# Fitting a nanobody to a bacterial toxin

A tyrosine sits on a strand near the N terminus of a toxin from Gammaproteobacteria, offering a binder both an aromatic ring to lean on and a backbone to pair with. Nearby, a helical surface mixes charged and hydrophobic side chains. This toxin is our target, and the binder is a 121-residue nanobody.

Target sequence: MVNKAYTYSKLAAQDLIDIYLYTAQTWGQKQADIYDTVLERAVILLADSSSLGRTCDDIKTGYRRFEHEHHIIFYRKREKDIFIIRILHKSMDIQQHILS

Starting nanobody: QVQLQESGGGLVQAGGSLRLSCAASGRSISNDYMGWYRQAPGKERELVATISGSGVTDYADSVRGRFTIARDNAKNTVYLQMNSLNPEDTAVYYCNAFVTNIELLTGDRYWGQGTQVTVSS

Computed backbone of the complex, before any changes:
């Protein structure tokens, strides 16, 4: 039996690439591989329990956020999966980067 | 598509050990995020252990130190070694795979049929 569990927006997929490259440049490829796995685990946890993230209607109605390590995963629940909107560093101007 | 088949469940006395197997067919699972879940009667399904494509493992607190998840890519199989079992470990254990389609930016979840583990006191 198969179910769709999560989908990345194109911007979220780019966020993952950017995080990997920055981590690799700053702390090396081994650390980048480890952190990529950490973020994948967070996405899978949200797919299992989509209400774990806080609602953040102040940003946009229906959005949820889940803080994990140094990043915040922004997503929304859909009928059959979760949709990963962005993965942004905790220090970023969230309004500027999400409202496009 | 992937098909997952669990085996190795059964009846065991408290303090005993069992090894569960999850054999995959239809695709290689060597890069997939794999996990074991369990569901006891009258309770919600809970995550027990995970192993990433790169081999990073994680465990529920209730099983940490007693259970070990391992991957054997040559056999396209994931294992759960369960030691120091107690009656609270009694449940149906399910194998799970998250399979990412990188071109579609999606992750799909696959389930096995489950295998019963019963721990008697």
């Amino acid at each position: 039996m198969v179910n769709k569990a999560y989908t990345y927006s194109k911007l979220a997929a780019q966020d993952l690439i950017d995080i990997y490259l920055y981590t690799a440049q700053t702390w090396g490829q081994k650390q980048a591989d480890i952190y990529d796995t950490v973020l994948e685990r967070a996405v899978i946890l949200l797919a299992d329990s989509s209400s774990l993230g806080r609602t953040c209607d102040d940003i946009k109605t229906g959005y949820r956020r889940f803080e994990h390590e140094h990043h915040i995963i922004f997503y929304r629940k859909r009928e059959k999966d979760i949709f990963i909107i962005r993965i942004l560093h905790k220090s970023m101007d969230i309004q500027q980067h999400i409202l496009s | 598509q992937v098909q997952l088949q669990e085996s190795g469940g059964g009846l065991v006395q408290a303090g005993g050990s069992l090894r569960l197997s999850c054999a995959a067919s239809g695709r290689s699972i060597s890069n997939d995020y794999m996990g074991w879940y369990r569901q006891a009667p009258g309770k919600e399904r809970e995550l027990v252990a995970t192993i990433s494509g790169s081999g990073v493992t994680d465990y529920a607190d209730s099983v940490r130190g007693r259970f070990t998840i391992a991957r054997d890519n040559a056999k396209n199989t994931v294992y759960l070694q369960m030691n120091s079992l107690n009656p609270e470990d009694t449940a149906v254990y399910y194998c799970n795979a998250f399979v990412t389609n990188i071109e579609l930016l999606t992750g799909d979840r696959y389930w096995g049929q489950g295998t019963q583990v019963t721990v008697s006191s």

All structures and binding effects here are predicted by computation rather than measured in a lab. Numbering runs sequentially along each chain, without an antibody scheme.

At the start, the nanobody's CDR3 loop makes backbone hydrogen bonds with that tyrosine, Y6, and with target N3, A5 and Y8. CDR1 and CDR2 face the helical surface at target T37, E40, R41 and I44. In each round, a script mutates the best design so far, the incumbent, and the variant is compared with it.

## Round 1: S28→T and T100→Y

With S28→T and T100→Y, the starting design is predicted to be far outperformed as a binder. Binder position 100 trades a hydrogen bond to target Y6 for packing against target Y8, while position 28 has no lasting contact either way. The meeting of two aromatic side chains is the likelier explanation, though neither mutation is tested alone. Both carry forward.

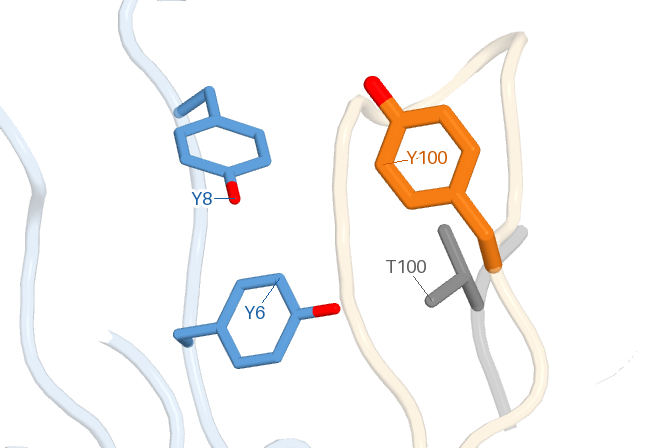
T100→Y beside target Y6 and Y8, with the old side chain gray, the new one orange and target residues blue. Dashes in these pictures mark polar contacts in a single prediction; a bond that most other predictions lack is treated as absent in the text.

## Round 2: Y33→L and S52→V

Bottom line on Y33→L and S52→V: much poorer predicted binding. Binder L33 keeps the tyrosine's contacts with target E40 and I44, and both new side chains reach target R41. But valine has no hydroxyl, so the hydrogen bond from binder S52 to target T37 disappears. Binder S54 and V56 also lose hold of target D33 and T37, suggesting that CDR2 sits less snugly. The incumbent stays.

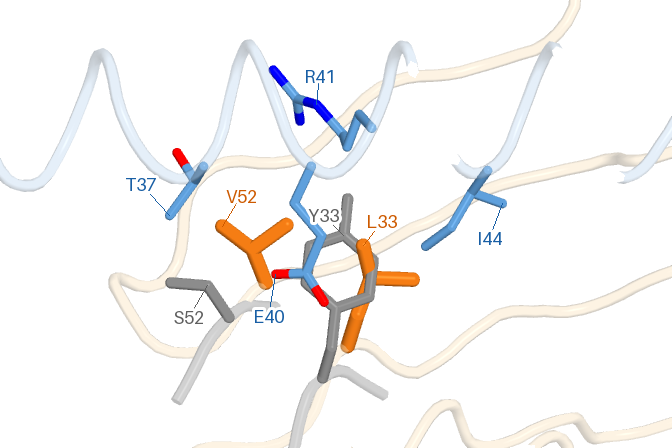
Y33→L and S52→V with target T37, E40, R41 and I44.

## Round 3: F98→D and L105→N

F98→D and L105→N are predicted to weaken binding sharply. In the incumbent, F98 rests on target A5, Y6 and I44, while L105 lies against target Y8, K10 and A13. The variant cannot be placed reliably, so its contacts are unknown. Swapping two hydrophobic side chains for polar ones plausibly spoils both patches, and neither swap is kept.

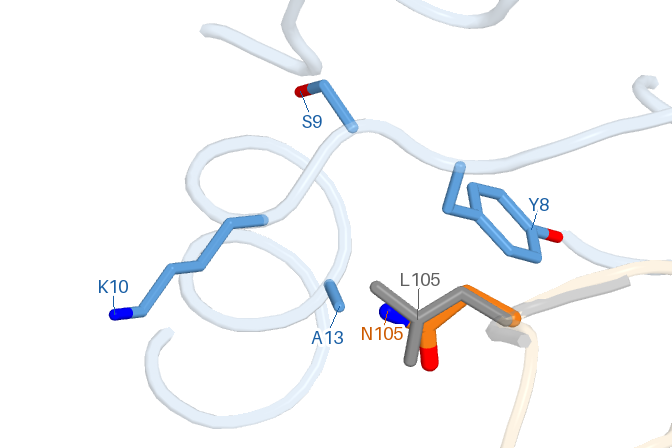
L105→N with target Y8, S9, K10 and A13.

## Round 4: L105→V

L105→V, within CDR3, strongly disfavors modelled binding. Besides its side-chain packing, binder L105 pairs its backbone with target Y8, and with valine no dependable bound arrangement emerges. Hydrophobicity alone seems insufficient: valine is shorter and branches closer to the backbone, so it may not span the same patch. Leucine stays.

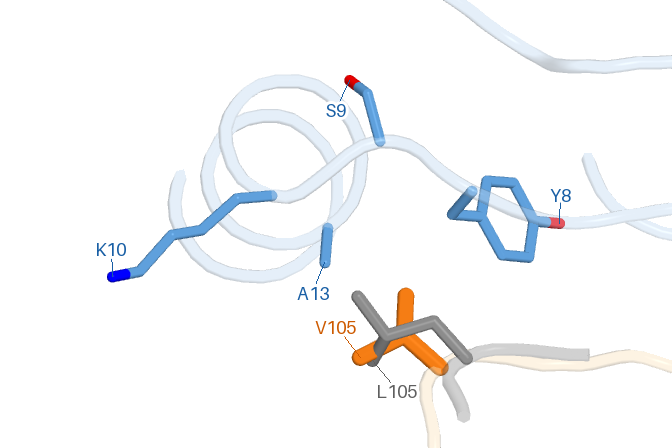
L105→V with target Y8, S9, K10 and A13.

## Round 5: G107→I and R109→M

If G107→I and R109→M go ahead, the incumbent is expected to remain by far the better binder. Binder G107 makes backbone hydrogen bonds with target A5 and Y6, while R109 makes one with target N3 and forms a salt bridge with target D48. The variant's position is uncertain. Neutral methionine cannot supply that bridge, though isoleucine's bulk could also matter. Both are dropped.

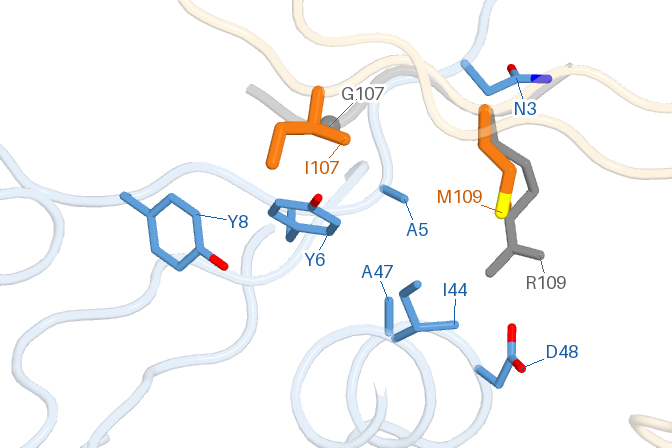
R109→M and G107→I, overlaid on the earlier design's pose, with target N3, A5, Y6, Y8, I44, A47 and D48.

## Round 6: Y33→P and R109→K

The verdict on Y33→P and R109→K: much weaker computed binding. Binder K109 preserves the links to target N3 and D48 and adds contact with A5. Binder P33 keeps target I44 but loses E40, and binder S52 and S54 let go of target T37 and D33. Proline, which is small and restricts the backbone, looks the likelier cause. The incumbent holds.

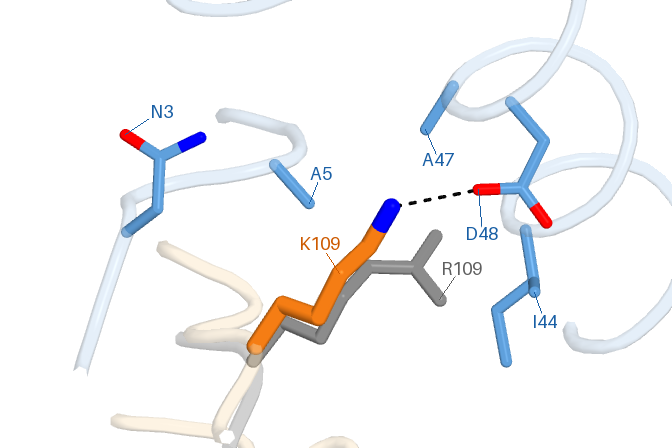
R109→K with target N3, A5, I44, A47 and D48.

## Round 7: L105→V and Y110→G

L105→V and Y110→G greatly weaken predicted binding. The pair shortens the leucine lying on target Y8, K10 and A13 and removes the ring touching target V2, and no trustworthy complex results. Valine alone does comparable damage in round 4, so this says little about binder Y110. Neither mutation is kept.

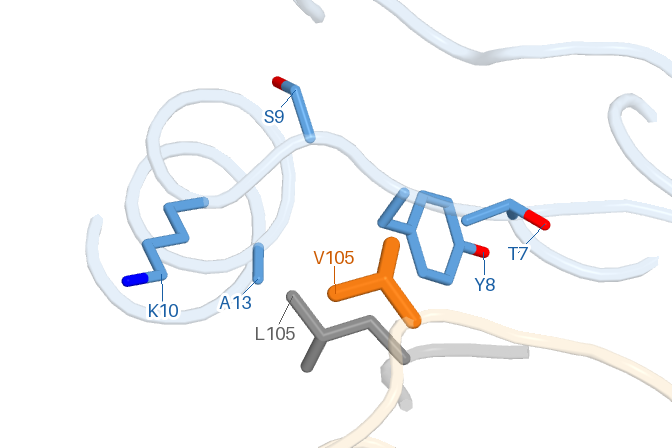
L105→V, overlaid on the earlier design's pose, with target T7, Y8, S9, K10 and A13.

## Round 8: Y33→F and T106→S

Y33→F and T106→S, within the binding loops, favor modelled binding. Binder F33 retains target E40 and I44 and adds R41, while S106 touches target K4 and T7 just as threonine does. A ring without a hydroxyl may suit I44 and the carbon stems of its charged neighbors. Still, leucine reaches the same residues in round 2, and either mutation could supply this gain. Both join the incumbent.

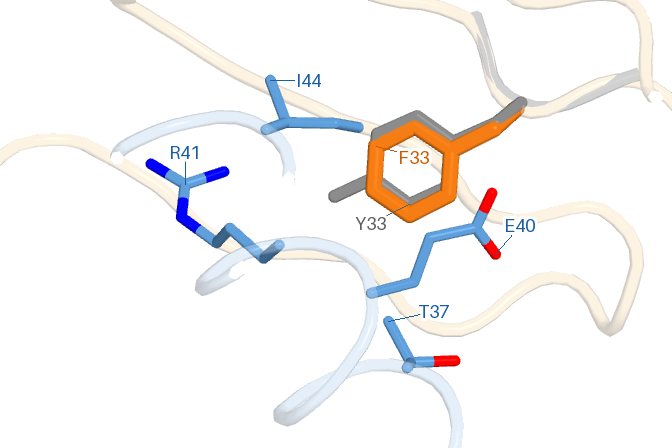
Y33→F with target T37, E40, R41 and I44.

## Round 9: F33→P and R109→K

If F33→P and R109→K are made, the incumbent is predicted to remain much the stronger binder. Lysine again holds target N3 and D48, while proline gives up target R41. Binder Y37, S54 and V56 also lose their packing against target D48, I34 and D33, with S54 leaving D33 and V56 leaving I34. The missing ring is a reasonable suspect, but lysine is not cleared. Both are discarded.

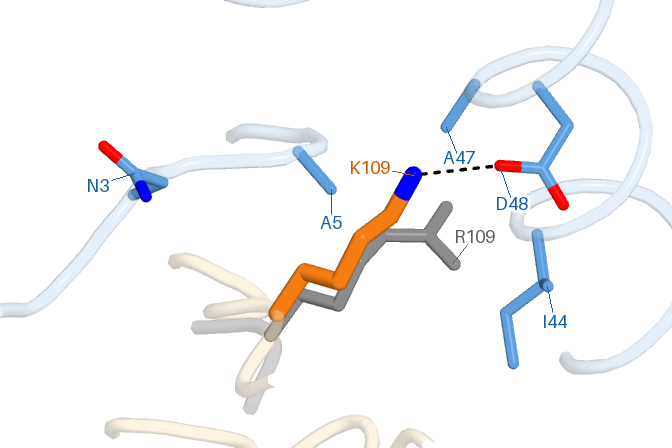
R109→K with target N3, A5, I44, A47 and D48.

## Round 10: D58→Q and R109→S

Bottom line on D58→Q and R109→S: far poorer expected binding. The incumbent has salt bridges from binder D58 to target R41 and from binder R109 to target D48. Neutral replacements can form neither, which may be why the variant finds no convincing position on the toxin. The charged residues stay.

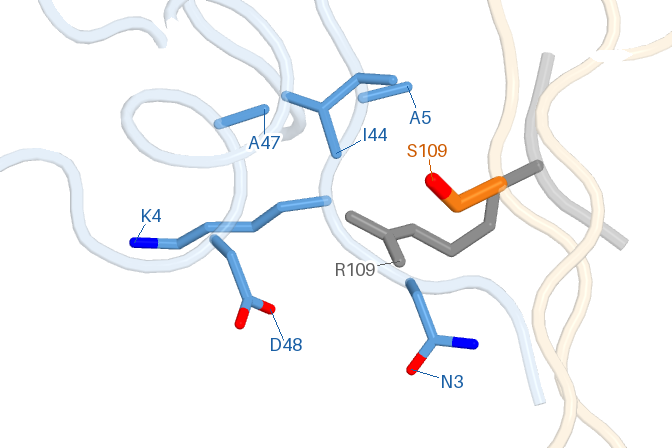
R109→S with target N3, K4, A5, I44, A47 and D48.

## Round 11: F98→L and Y100→L

F98→L and Y100→L weaken computed binding by a wide margin. Binder L98 still meets target Y6 and I44 but misses A5, and position 100 shifts from target Y8 to Y6. The leucines probably cover the strand less fully than the rings, though their separate costs are unknown. The incumbent keeps both rings.

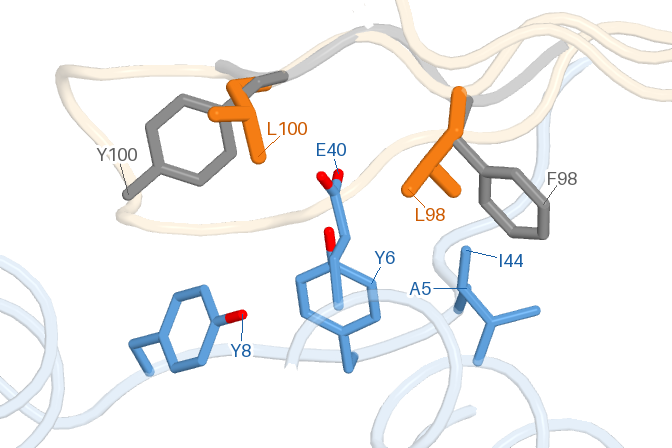
F98→L and Y100→L with target A5, Y6, Y8, E40 and I44.

## Round 12: Y100→R and G107→K

Y100→R and G107→K, both in CDR3, have a roughly neutral influence on predicted binding. Binder R100 loses target Y8 without finding a stable partner. Binder K107 keeps the backbone bond to target Y6, though not A5, lies against Y6 and forms a salt bridge with target E40. Elsewhere, binder F33 gains target T37 and binder S106 loses target K4. Gains and losses may cancel, and the incumbent stays.

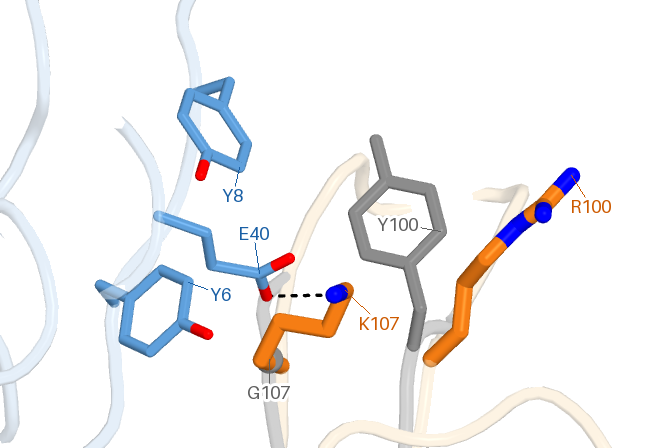
G107→K and Y100→R with target Y6, Y8 and E40.

## Round 13: T50→G and V56→I

If T50→G and V56→I go ahead, the incumbent is expected to be about matched. Glycine removes a hydrogen bond to target R41, while the larger isoleucine adds target D33 to valine's contacts with I34 and T37. The effects could be small or offsetting. Neither mutation carries forward.

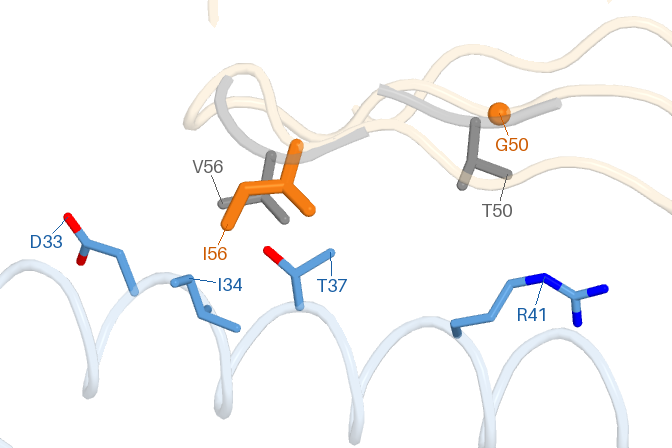
V56→I and T50→G with target D33, I34, T37 and R41.

## Round 14: G107→K

The verdict on G107→K alone: predicted binding is essentially unaffected. Lysine retains the backbone bonds to target A5 and Y6, leans on Y6 and bridges to target E40. Binder F33 gains target T37, but binder Y100 loses target Y8, so the new salt bridge may come at the price of existing packing. Glycine stays.

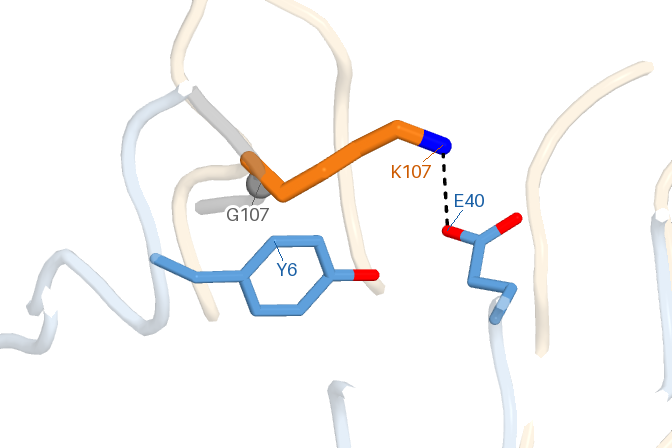
G107→K with target Y6 and E40.

## Round 15: Y59→R and G107→T

Y59→R and G107→T leave modelled binding about the same. Binder position 59 only grazes target R41 with either side chain. Binder T107 preserves the backbone bonds to target A5 and Y6 and adds packing against Y6, again suggesting that this position can accept a side chain without profiting from it. The incumbent is unchanged.

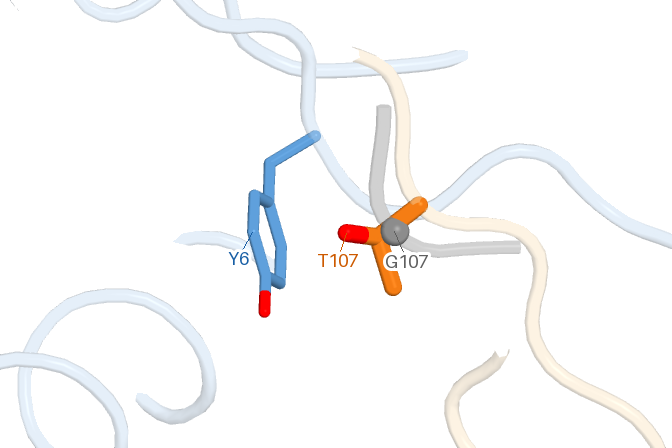
G107→T with target Y6.

## Round 16: L104→W and R109→S

L104→W and R109→S, within CDR3, heavily disfavor computed binding. Binder L104 merely brushes target K4 and T7, and tryptophan brushes only T7. Binder S109 keeps the backbone bond to target N3 but loses the D48 salt bridge, and the binder's framework Y37 loses its hydrogen bond and packing with D48 too. Abandoning that aspartate is the likeliest cause. Both mutations are dropped.

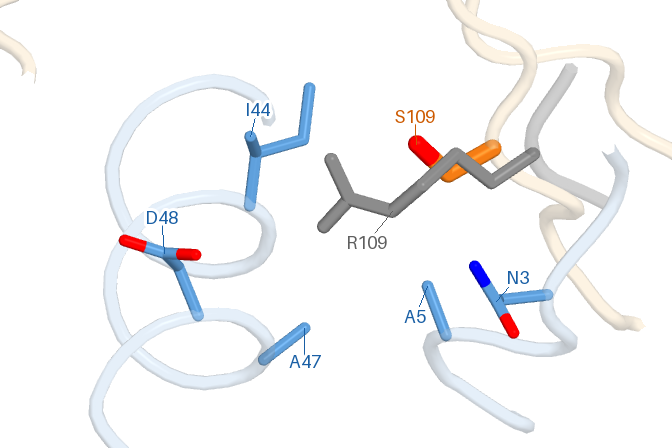
R109→S with target N3, A5, I44, A47 and D48.

## Round 17: L104→E

With L104→E, the incumbent is predicted to be outperformed. Where leucine makes only glancing contact, glutamate lies against target K4 and forms a salt bridge with it. As the sole mutation it earns the credit, probably because it gives that lysine an oppositely charged partner. This variant becomes the incumbent.

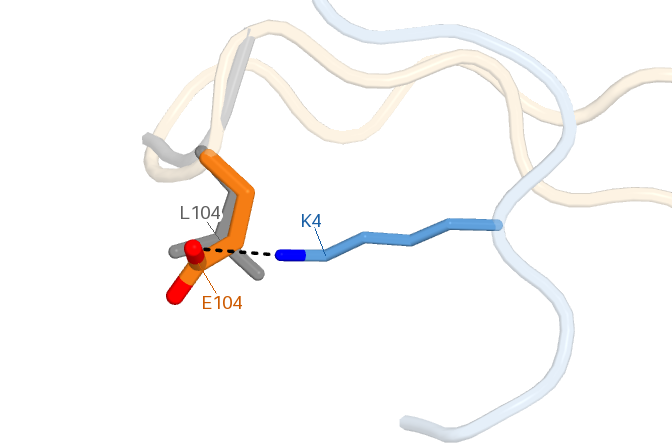
L104→E with target K4.

## Round 18: S52→A and S106→N

Bottom line on S52→A and S106→N: much poorer predicted binding. Binder A52 still touches target T37 but loses the hydrogen bond. Binder N106 keeps target T7 and loses K4, and binder E104 loses both its packing and its salt bridge with K4. A new contact between binder Y100 and target Y6 apparently cannot compensate. Either mutation could be responsible, and neither is kept.

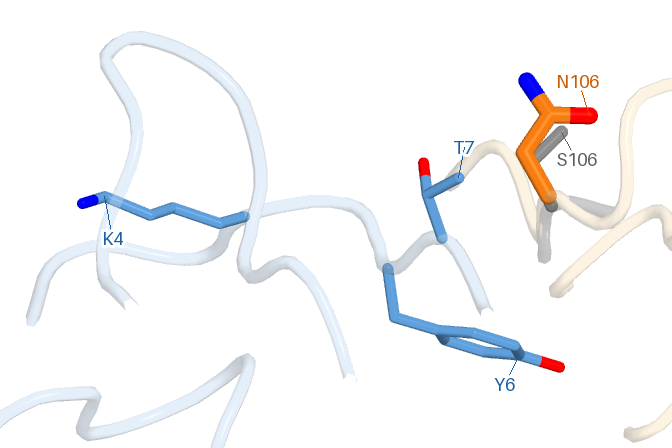
S106→N with target K4, Y6 and T7.

## Round 19: V56→I

V56→I leaves expected binding essentially unchanged. Both side chains rest against target I34 and T37, so the extra carbon seems to find little to do. Valine stays.

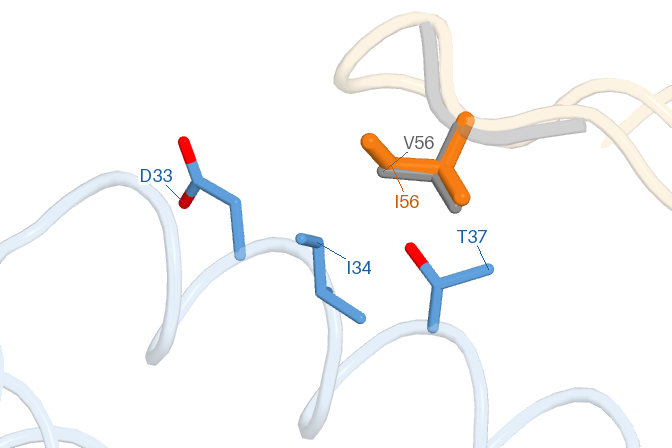
V56→I with target D33, I34 and T37.

## The resulting design

The best design is the one from round 17, carrying S28→T, Y33→F, T100→Y, L104→E and T106→S. It is predicted to bind far better than the start, and its interface is modelled with confidence.

Final nanobody: QVQLQESGGGLVQAGGSLRLSCAASGRTISNDFMGWYRQAPGKERELVATISGSGVTDYADSVRGRFTIARDNAKNTVYLQMNSLNPEDTAVYYCNAFVYNIEELSGDRYWGQGTQVTVSS

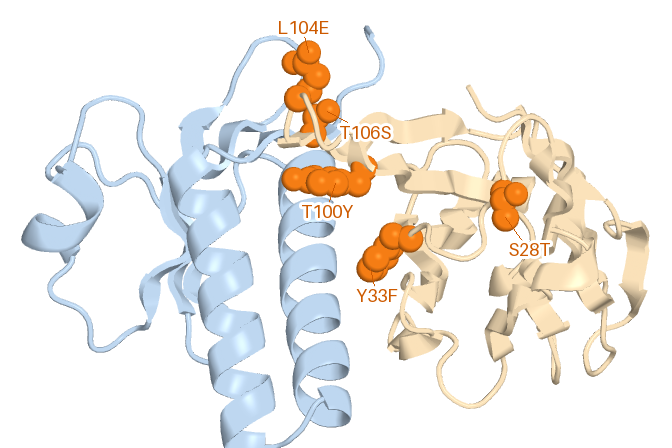
The whole final complex, with the target pale blue, the binder pale orange and side chains that differ from the start as orange spheres.

## What this target wants

Along the toxin's strand, the predictions favor a CDR3 that pairs its backbone through positions 105, 107 and 109 and covers the surface with large hydrophobic side chains. Leucine at 105 has direct support, since even valine is costly. Aromatic rings at 98 and 100 are favored on the evidence of paired mutations. Against the helical surface, the preferred combination is phenylalanine at binder 33 and a serine at 52 that hydrogen-bonds to target T37.

The predictions also favor matched charges: binder E104 with target K4, beside a small S106; binder R109 with target D48, supported by binder Y37; and, less certainly, binder D58 with target R41. An extra salt bridge is no guarantee, as lysine at 107 brings no net predicted gain. Neither does isoleucine at 56.

The changes to avoid are shortening L105 and, judging from pairs, removing the charge at 109, putting proline or leucine at 33, stripping the hydroxyl from 52, losing the ring at 98, or disturbing the contacts around target K4.